A serine that follows two glycines in a loop was the most distinctive residue of this site on Bacillus dTMP kinase. Nearby lay an aspartate in another loop and a helical surface of aliphatic and aromatic side chains.

Target: MIICSIEAIDGAGKTTVFERLKEDRDINGGSLHIEYARFPTNDFYQKYKRLNKPSGDVFLNLHNDDKRSLVESARSRGVDLLICDRGDVTQTVYNGQCSKDTMYSDLVIFLKTSVETAMKRIAYRGREDIYGFETEDKLKHIANGYLKVLNQSDYRGRYIEVITDNKTPTEVYKEVKGYVISFLSRKYAIIGKEWWGNSF

Starting binder, 86 residues: MSERERNRAALERVLRDVERAVAEGGDLDELKRIAREAKRRFPGNPELLEVIRALSFAIDFGFLPDSPEGRAREVLAFLRKELRRL

This is the structural model for those sequences.
Amino acid sequence: MIICSIEAIDGAGKTTVFERLKEDRDINGGSLHIEYARFPTNDFYQKYKRLNKPSGDVFLNLHNDDKRSLVESARSRGVDLLICDRGDVTQTVYNGQCSKDTMYSDLVIFLKTSVETAMKRIAYRGREDIYGFETEDKLKHIANGYLKVLNQSDYRGRYIEVITDNKTPTEVYKEVKGYVISFLSRKYAIIGKEWWGNSF
Amino acid sequence: MSERERNRAALERVLRDVERAVAEGGDLDELKRIAREAKRRFPGNPELLEVIRALSFAIDFGFLPDSPEGRAREVLAFLRKELRRL
Repeated sequence: MIICSIEAIDGAGKTTVFERLKEDRDINGGSLHIEYARFPTNDFYQKYKRLNKPSGDVFLNLHNDDKRSLVESARSRGVDLLICDRGDVTQTVYNGQCSKDTMYSDLVIFLKTSVETAMKRIAYRGREDIYGFETEDKLKHIANGYLKVLNQSDYRGRYIEVITDNKTPTEVYKEVKGYVISFLSRKYAIIGKEWWGNSF
Repeated sequence: MSERERNRAALERVLRDVERAVAEGGDLDELKRIAREAKRRFPGNPELLEVIRALSFAIDFGFLPDSPEGRAREVLAFLRKELRRL
């Protein structure tokens, strides 16, 4: 099973890209079994409330269990490609760690959005700042956190930047779609390389 | 029967299903159905699963010729090659 995560700061347009992937007939409805996940799941939020909003190690364990459970379930069902709205990178940025046996993305698509552009998009939506992550200073801190995590040796060869500034949602989506297909081509062209690599 | 022999028999079945689909017109939707069925029929075989995933990728993303005859030729050639490797 290939795991592809879409990672971004708040206000980057990640949800729009994720929902367009789910609806794209060129990606879906074929012979590949593709599933879509958003982290944290509804099951995480239900457990978080039932346990009276835990903190520390219990909170981290809820995140780990949420991802491990979903990933292992998808693997056991024969999923070929799991496309995630956030994953192991976001957990590492916000919560300090995500173990490789919990979730480890084969491909990370990082939507790189300037803090200025993200703030404008958030203000346009009029969205509440439920967790305090949407102030300019907090977005700058989180954006730097993503860059730090992605530049670690574990991720340097496994992430792709898609700049969203001064691009339409359609332009961003087309780039993301192209990188997903190119990654699959690179992986599976090795198996069928003599037949697939130049058959256009 | 050895695992190698089971994998070979499984891939031979996929080959026969593709040959029948070609004889019936080589429709792309039929090739997609065969690939989906092959994955369900042979669970827990990681080598066969990767072969079928490569086939599924080629079918789904247009790496095959546009004509039904060209698609059938390429799919059959791929499956026959993978069968010789088993």

All structures and outcomes here were computed, with predictions standing in for measured affinity. Each mutant was compared with its parent, the best design at that point. Substitutions always refer to the binder.

The first mutant was K39N. In the binder's second helix, K39 hydrogen-bonded to the backbone of target S31 and formed a salt bridge with target D80. Introducing K39N sharply lowered the predicted affinity. No reliable binding pose emerged, probably because asparagine lacked both the reach and the charge to link those two loops.

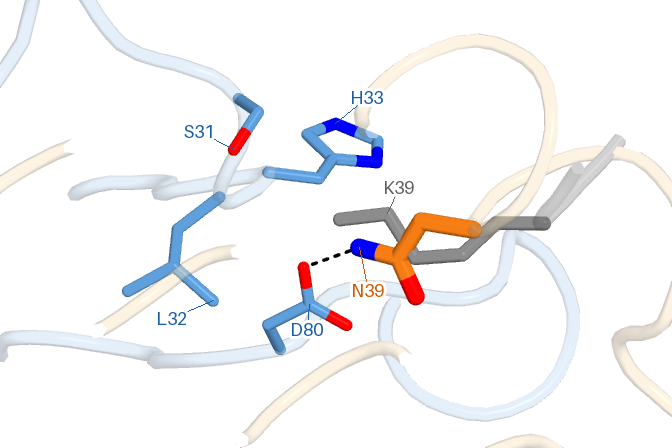
K39N beside target S31, L32, H33 and D80, with the old side chain in gray, the new one in orange and the target in blue. Each close-up shows one of several predicted models, with close polar atoms joined by dashes; the text follows the consensus of the predictions, so the two can differ.

P43I replaced a loop proline that had no steady target contact. There was reason to expect stronger binding, and this mutant became the parent. I43 packed on target G78, where a branched side chain could plausibly cover exposed backbone. The pose also shifted, parting binder F63 from target F200 and breaking binder K81's salt bridge with target E194, so the new contact may not have been the whole explanation.

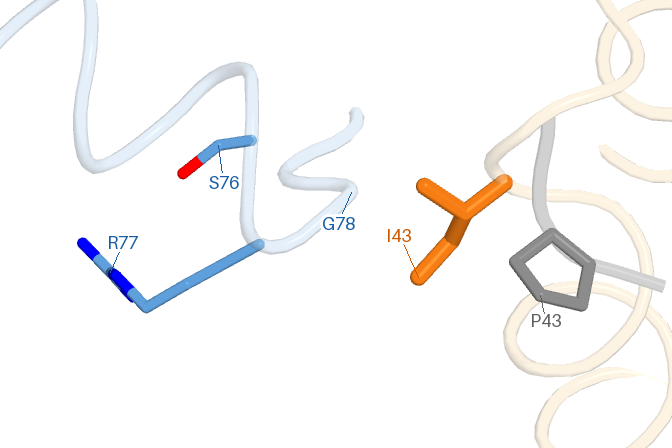
P43I near target S76, R77 and G78.

S56T/F57L altered the third helix, where S56 hydrogen-bonded to target S31 and packed on S31 and L32, while F57 lay against target L184, S185 and Y188. The predicted consequence was greatly weakened binding. The complex could not be modelled with confidence. Threonine's extra methyl may have crowded the loop, or leucine may have covered less surface than the ring.

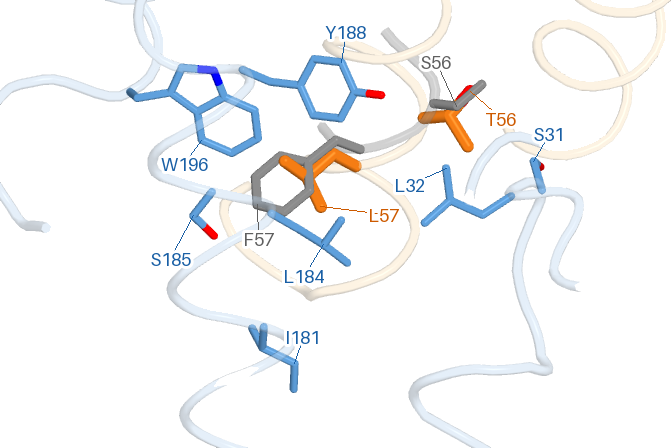
S56T/F57L with target S31, L32, L184, S185 and Y188.

V51I/A77R changed residues in the third and fourth helices, neither in regular contact with the target. This form was predicted to outperform the parent, and replaced it. Neither new side chain made a lasting contact. Binder F63 regained target F200, while binder R36 and S56 each lost a hydrogen bond involving backbone. These changes did not explain the gain.

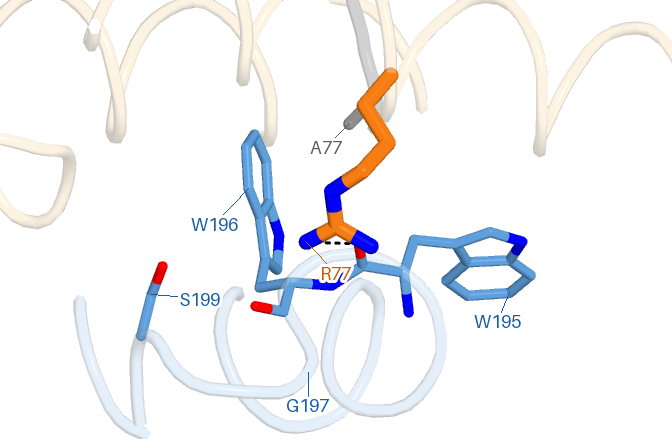
A77R near target W195, W196, G197 and S199.

D17E/E82Q involved two acids, in the first and fourth helices, that had no stable partner on the target. Its modelled interface was better than the parent's, and both substitutions were carried forward. E17 and Q82 also stayed clear of the target. Glutamate generally suits a helix better than aspartate, but the contacts offered no explanation.

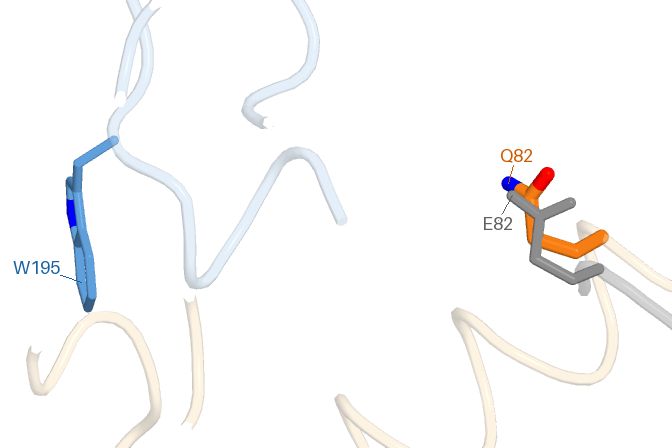
E82Q near target W195.

D60P replaced a third-helix aspartate that packed on target G30 and S31 and hydrogen-bonded to the S31 side chain and the backbone of S31 and L32. Introducing it cut the predicted affinity severely, and the mutant was dropped. No dependable pose remained. Proline probably removed the carboxylate's hold on the loop, and may also have distorted the helix.

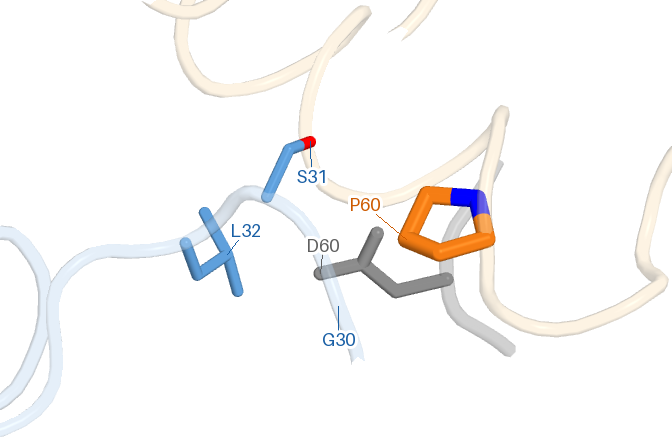
D60P beside target G30, S31 and L32.

D29E/P65L changed a second-helix aspartate and a loop proline, both without steady target contacts. Binding was expected to be weaker, so the parent stayed. L65 only grazed target W195, though binder A58 and F78 gained contacts with target W195 and I191, respectively. The added contacts did not account for the decline; lost loop rigidity was one possibility.

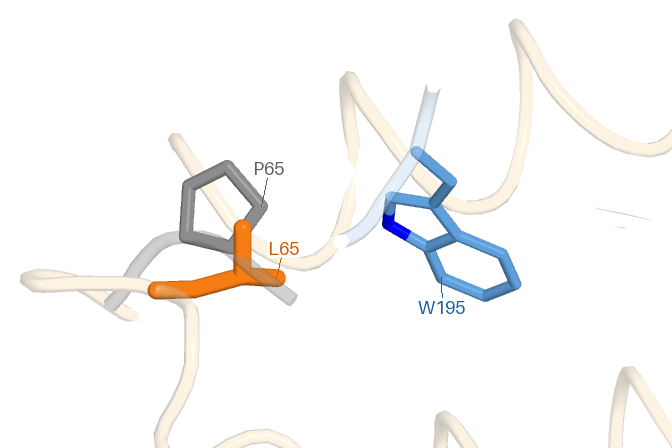
P65L near target W195.

G70E/F78A modified the fourth helix. G70 had no consistent contact, and F78, which packed on target I191, G192, W195 and W196 in the starting design, no longer had any either. The computed result was weakened binding. A78 packed on target W195 and W196, and binder Q82 hydrogen-bonded to W195. The smaller residue may have let the tryptophans approach while depriving the binder of internal packing.

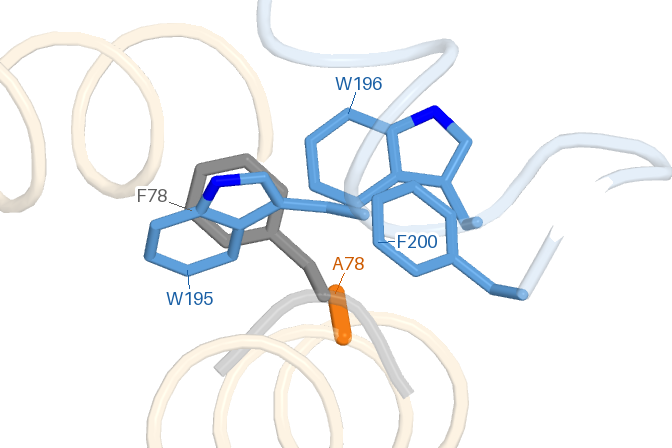
F78A with target W195, W196 and F200.

F78A/L79I paired the same alanine with a change at the next residue, which also lacked a steady contact. This form was predicted to bind less well than the parent. A78 again met both target tryptophans, while I79 made no persistent contact. Two declines cast suspicion on F78A, although it was never tested alone.

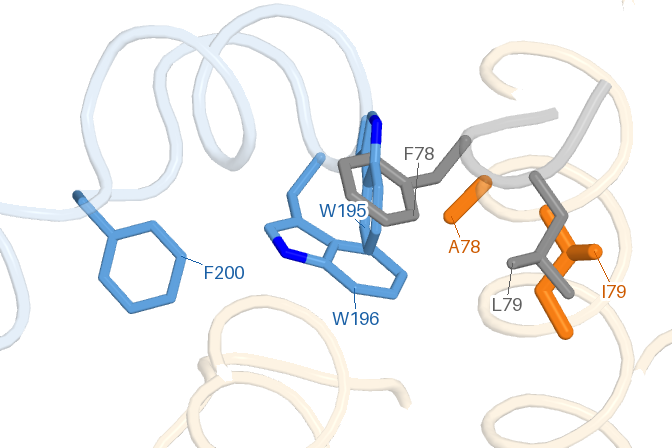
F78A/L79I near target W195, W196 and F200.

S56H/F57M returned to the serine bonded to target S31 and the phenylalanine resting on target L184, S185 and Y188. The modelled interface was far worse than the parent's, with no trustworthy pose. As in S56T/F57L, position 56 grew and position 57 lost its ring, so either crowding or poorer hydrophobic coverage could have been responsible.

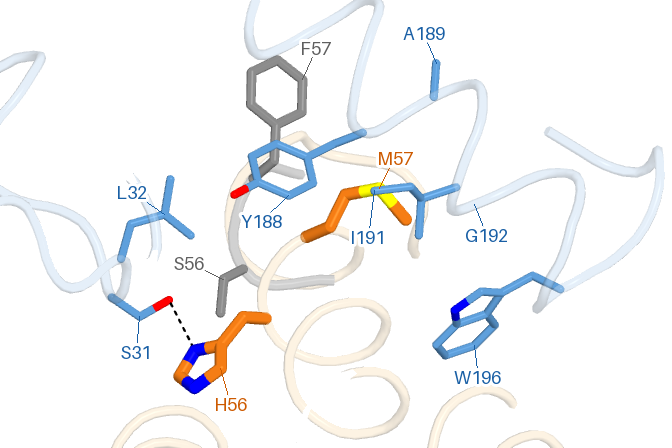
S56H/F57M with target S31, L32, Y188 and W196.

E50Y/R53Q changed two third-helix residues. E50 brushed target Y188, while R53 formed a salt bridge with target D80, hydrogen-bonded to the V79 backbone and packed on D80 and Y188. Introducing the pair lowered the predicted affinity steeply. Y50 packed on target Y188 and I191 and bonded to the K187 backbone. Q53 hydrogen-bonded to D80, but the salt bridge and V79 bond were gone, a loss that probably outweighed the tyrosine's additions.

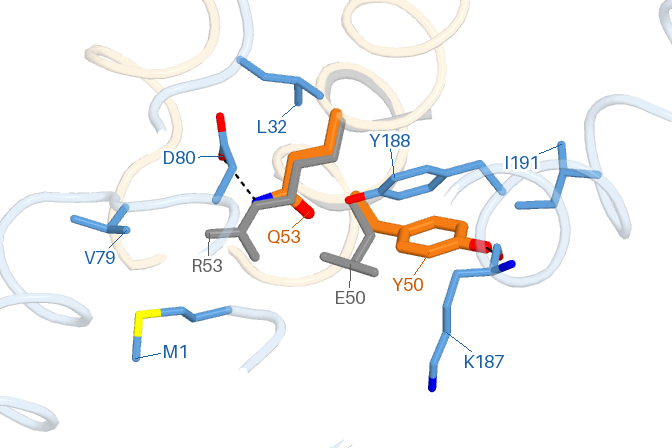
E50Y/R53Q with target V79, D80, K187, Y188 and I191.

G70E was next tested alone, replacing the glycine that made no steady contact. Binding was expected to be neither stronger nor weaker, and the parent was kept. E70 remained away from the target, though binder L55 and A58 picked up target W195. This pointed further to F78A as the liability in G70E/F78A.

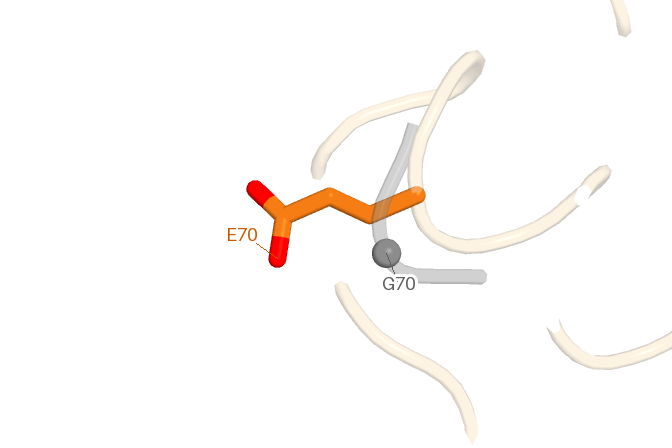
G70E, with no target residue close enough to be drawn.

S67D replaced a loop serine with no regular target partner. The predicted consequence was preserved binding, and the substitution was not adopted. D67 found no partner either, though binder K81 came to rest on target E194. The added charge was presumably too distant to matter.

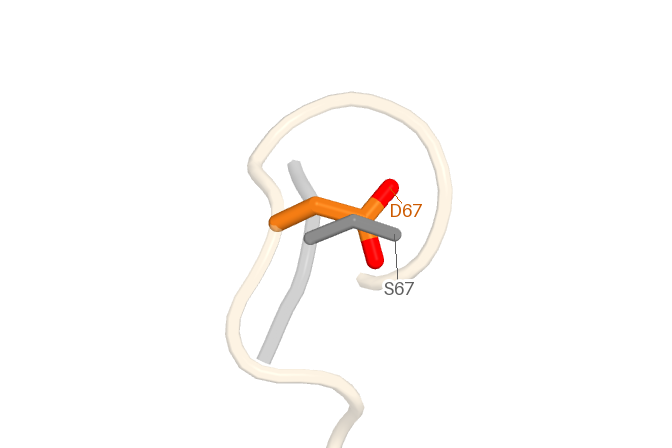
S67D, with no target residue near enough to be shown.

R53L/E74V replaced the arginine that engaged target V79, D80 and Y188, along with a fourth-helix glutamate that skimmed target W196. This form fared far worse than the parent in the prediction. It yielded no convincing pose. Leucine could supply neither charge nor side-chain hydrogen bonds, which, alongside E50Y/R53Q, suggested that D80 needed the arginine.

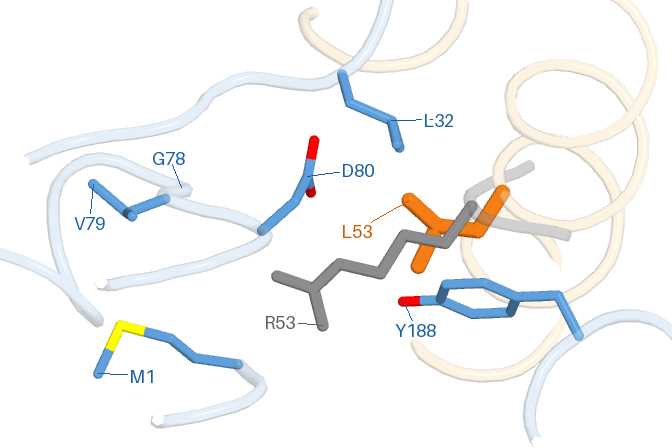
R53L with target V79, D80 and Y188.

A54G/R77I changed a third-helix alanine packed on target Y188 and the arginine acquired earlier, which had no steady contact. Its computed interface was worse than the parent's. G54 only brushed target Y188 and I190, and I77 scarcely reached target W195. Glycine may have thinned the packing and loosened the helix, though the loss of R77 could also have contributed.

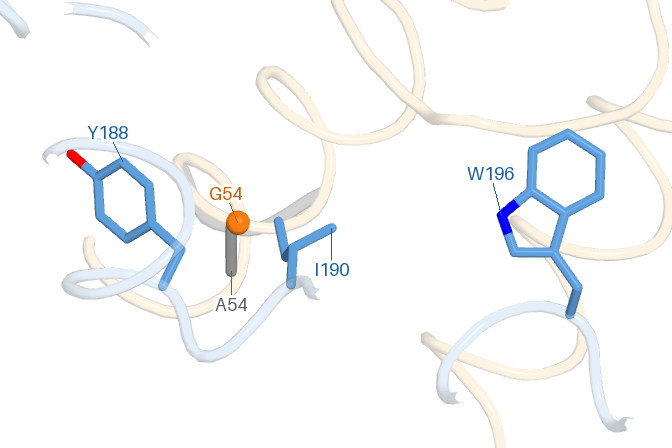
A54G near target Y188, I190 and W196.

K39R/E74L replaced the lysine linking target S31 and D80, and the glutamate lightly touching target W196. Introducing them greatly reduced the predicted affinity. R39 kept the D80 salt bridge but bonded to target H33 and the G78 backbone instead of S31, and binder K32 lost its packing on S31. L74 packed on target W195 and W196. Together with K39N, this suggested that lysine's particular fit mattered beyond its charge, although E74L could have shared the blame.

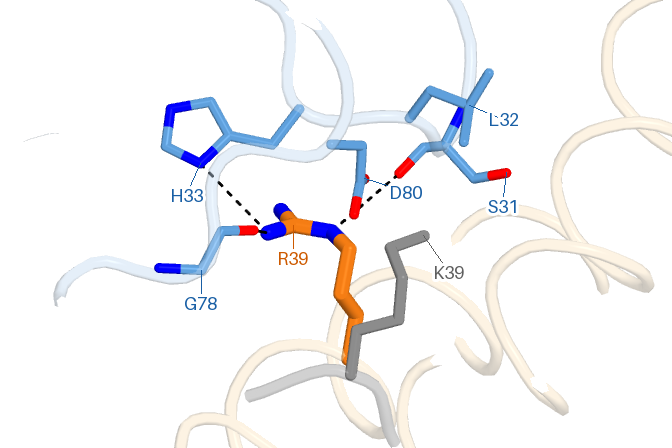
K39R with target S31, H33, G78 and D80.

A35V/F61Y changed a second-helix alanine grazing target S31 and a third-helix phenylalanine packed on target I27, L32, I181 and L184. There was reason to expect much weaker binding. V35 still only grazed S31, Y61 lost I27, and binder S56 and K39 lost packing on their target loops. A hydroxyl probably suited the hydrophobic pocket poorly, though valine's bulk may also have disturbed the fit.

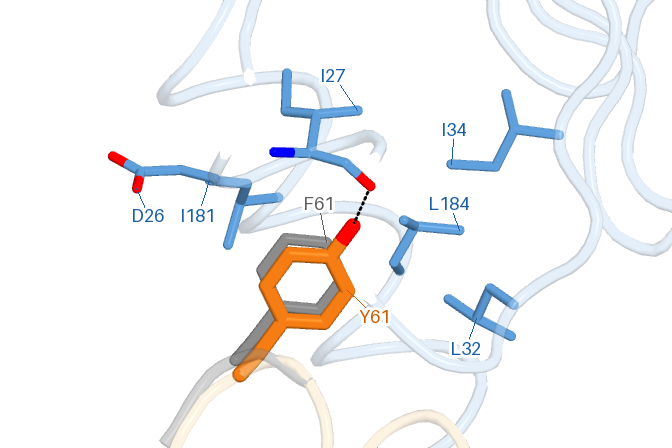
F61Y with target I27, L32, I181 and L184.

The best design was therefore D17E/P43I/V51I/A77R/E82Q. It was predicted to bind far better than the start, with a confidently modelled interface.

Final binder: MSERERNRAALERVLREVERAVAEGGDLDELKRIAREAKRRFIGNPELLEIIRALSFAIDFGFLPDSPEGRAREVLRFLRKQLRRL

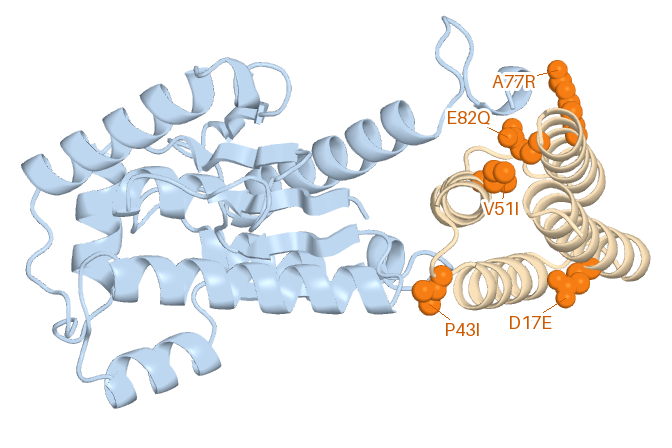
The final complex, with the target pale blue, the binder pale orange and side chains differing from the start as orange spheres.

The predictions favored a binder that held the target's G30–L32 loop with a small hydroxyl at 56 and a carboxylate at 60, flanked by K32 and R36. Target D80 was best served by lysine at 39 and arginine at 53, each also bonding to nearby backbone. The hydrophobic surface suited phenylalanine at 57 and 61 and alanine at 54, with A58 against target W196 and isoleucine at 43 over target G78. Much of this evidence came from paired substitutions, leaving individual contributions uncertain.

The predictions disfavored neutral replacements facing D80, arginine at 39, added bulk beside S31, proline or glycine in the third helix, a hydroxyl on the ring at 61, and alanine at 78. Extra contacts with target W195 did not reliably help. The modelled gains came from changing positions outside the original contacts while retaining the central side chains.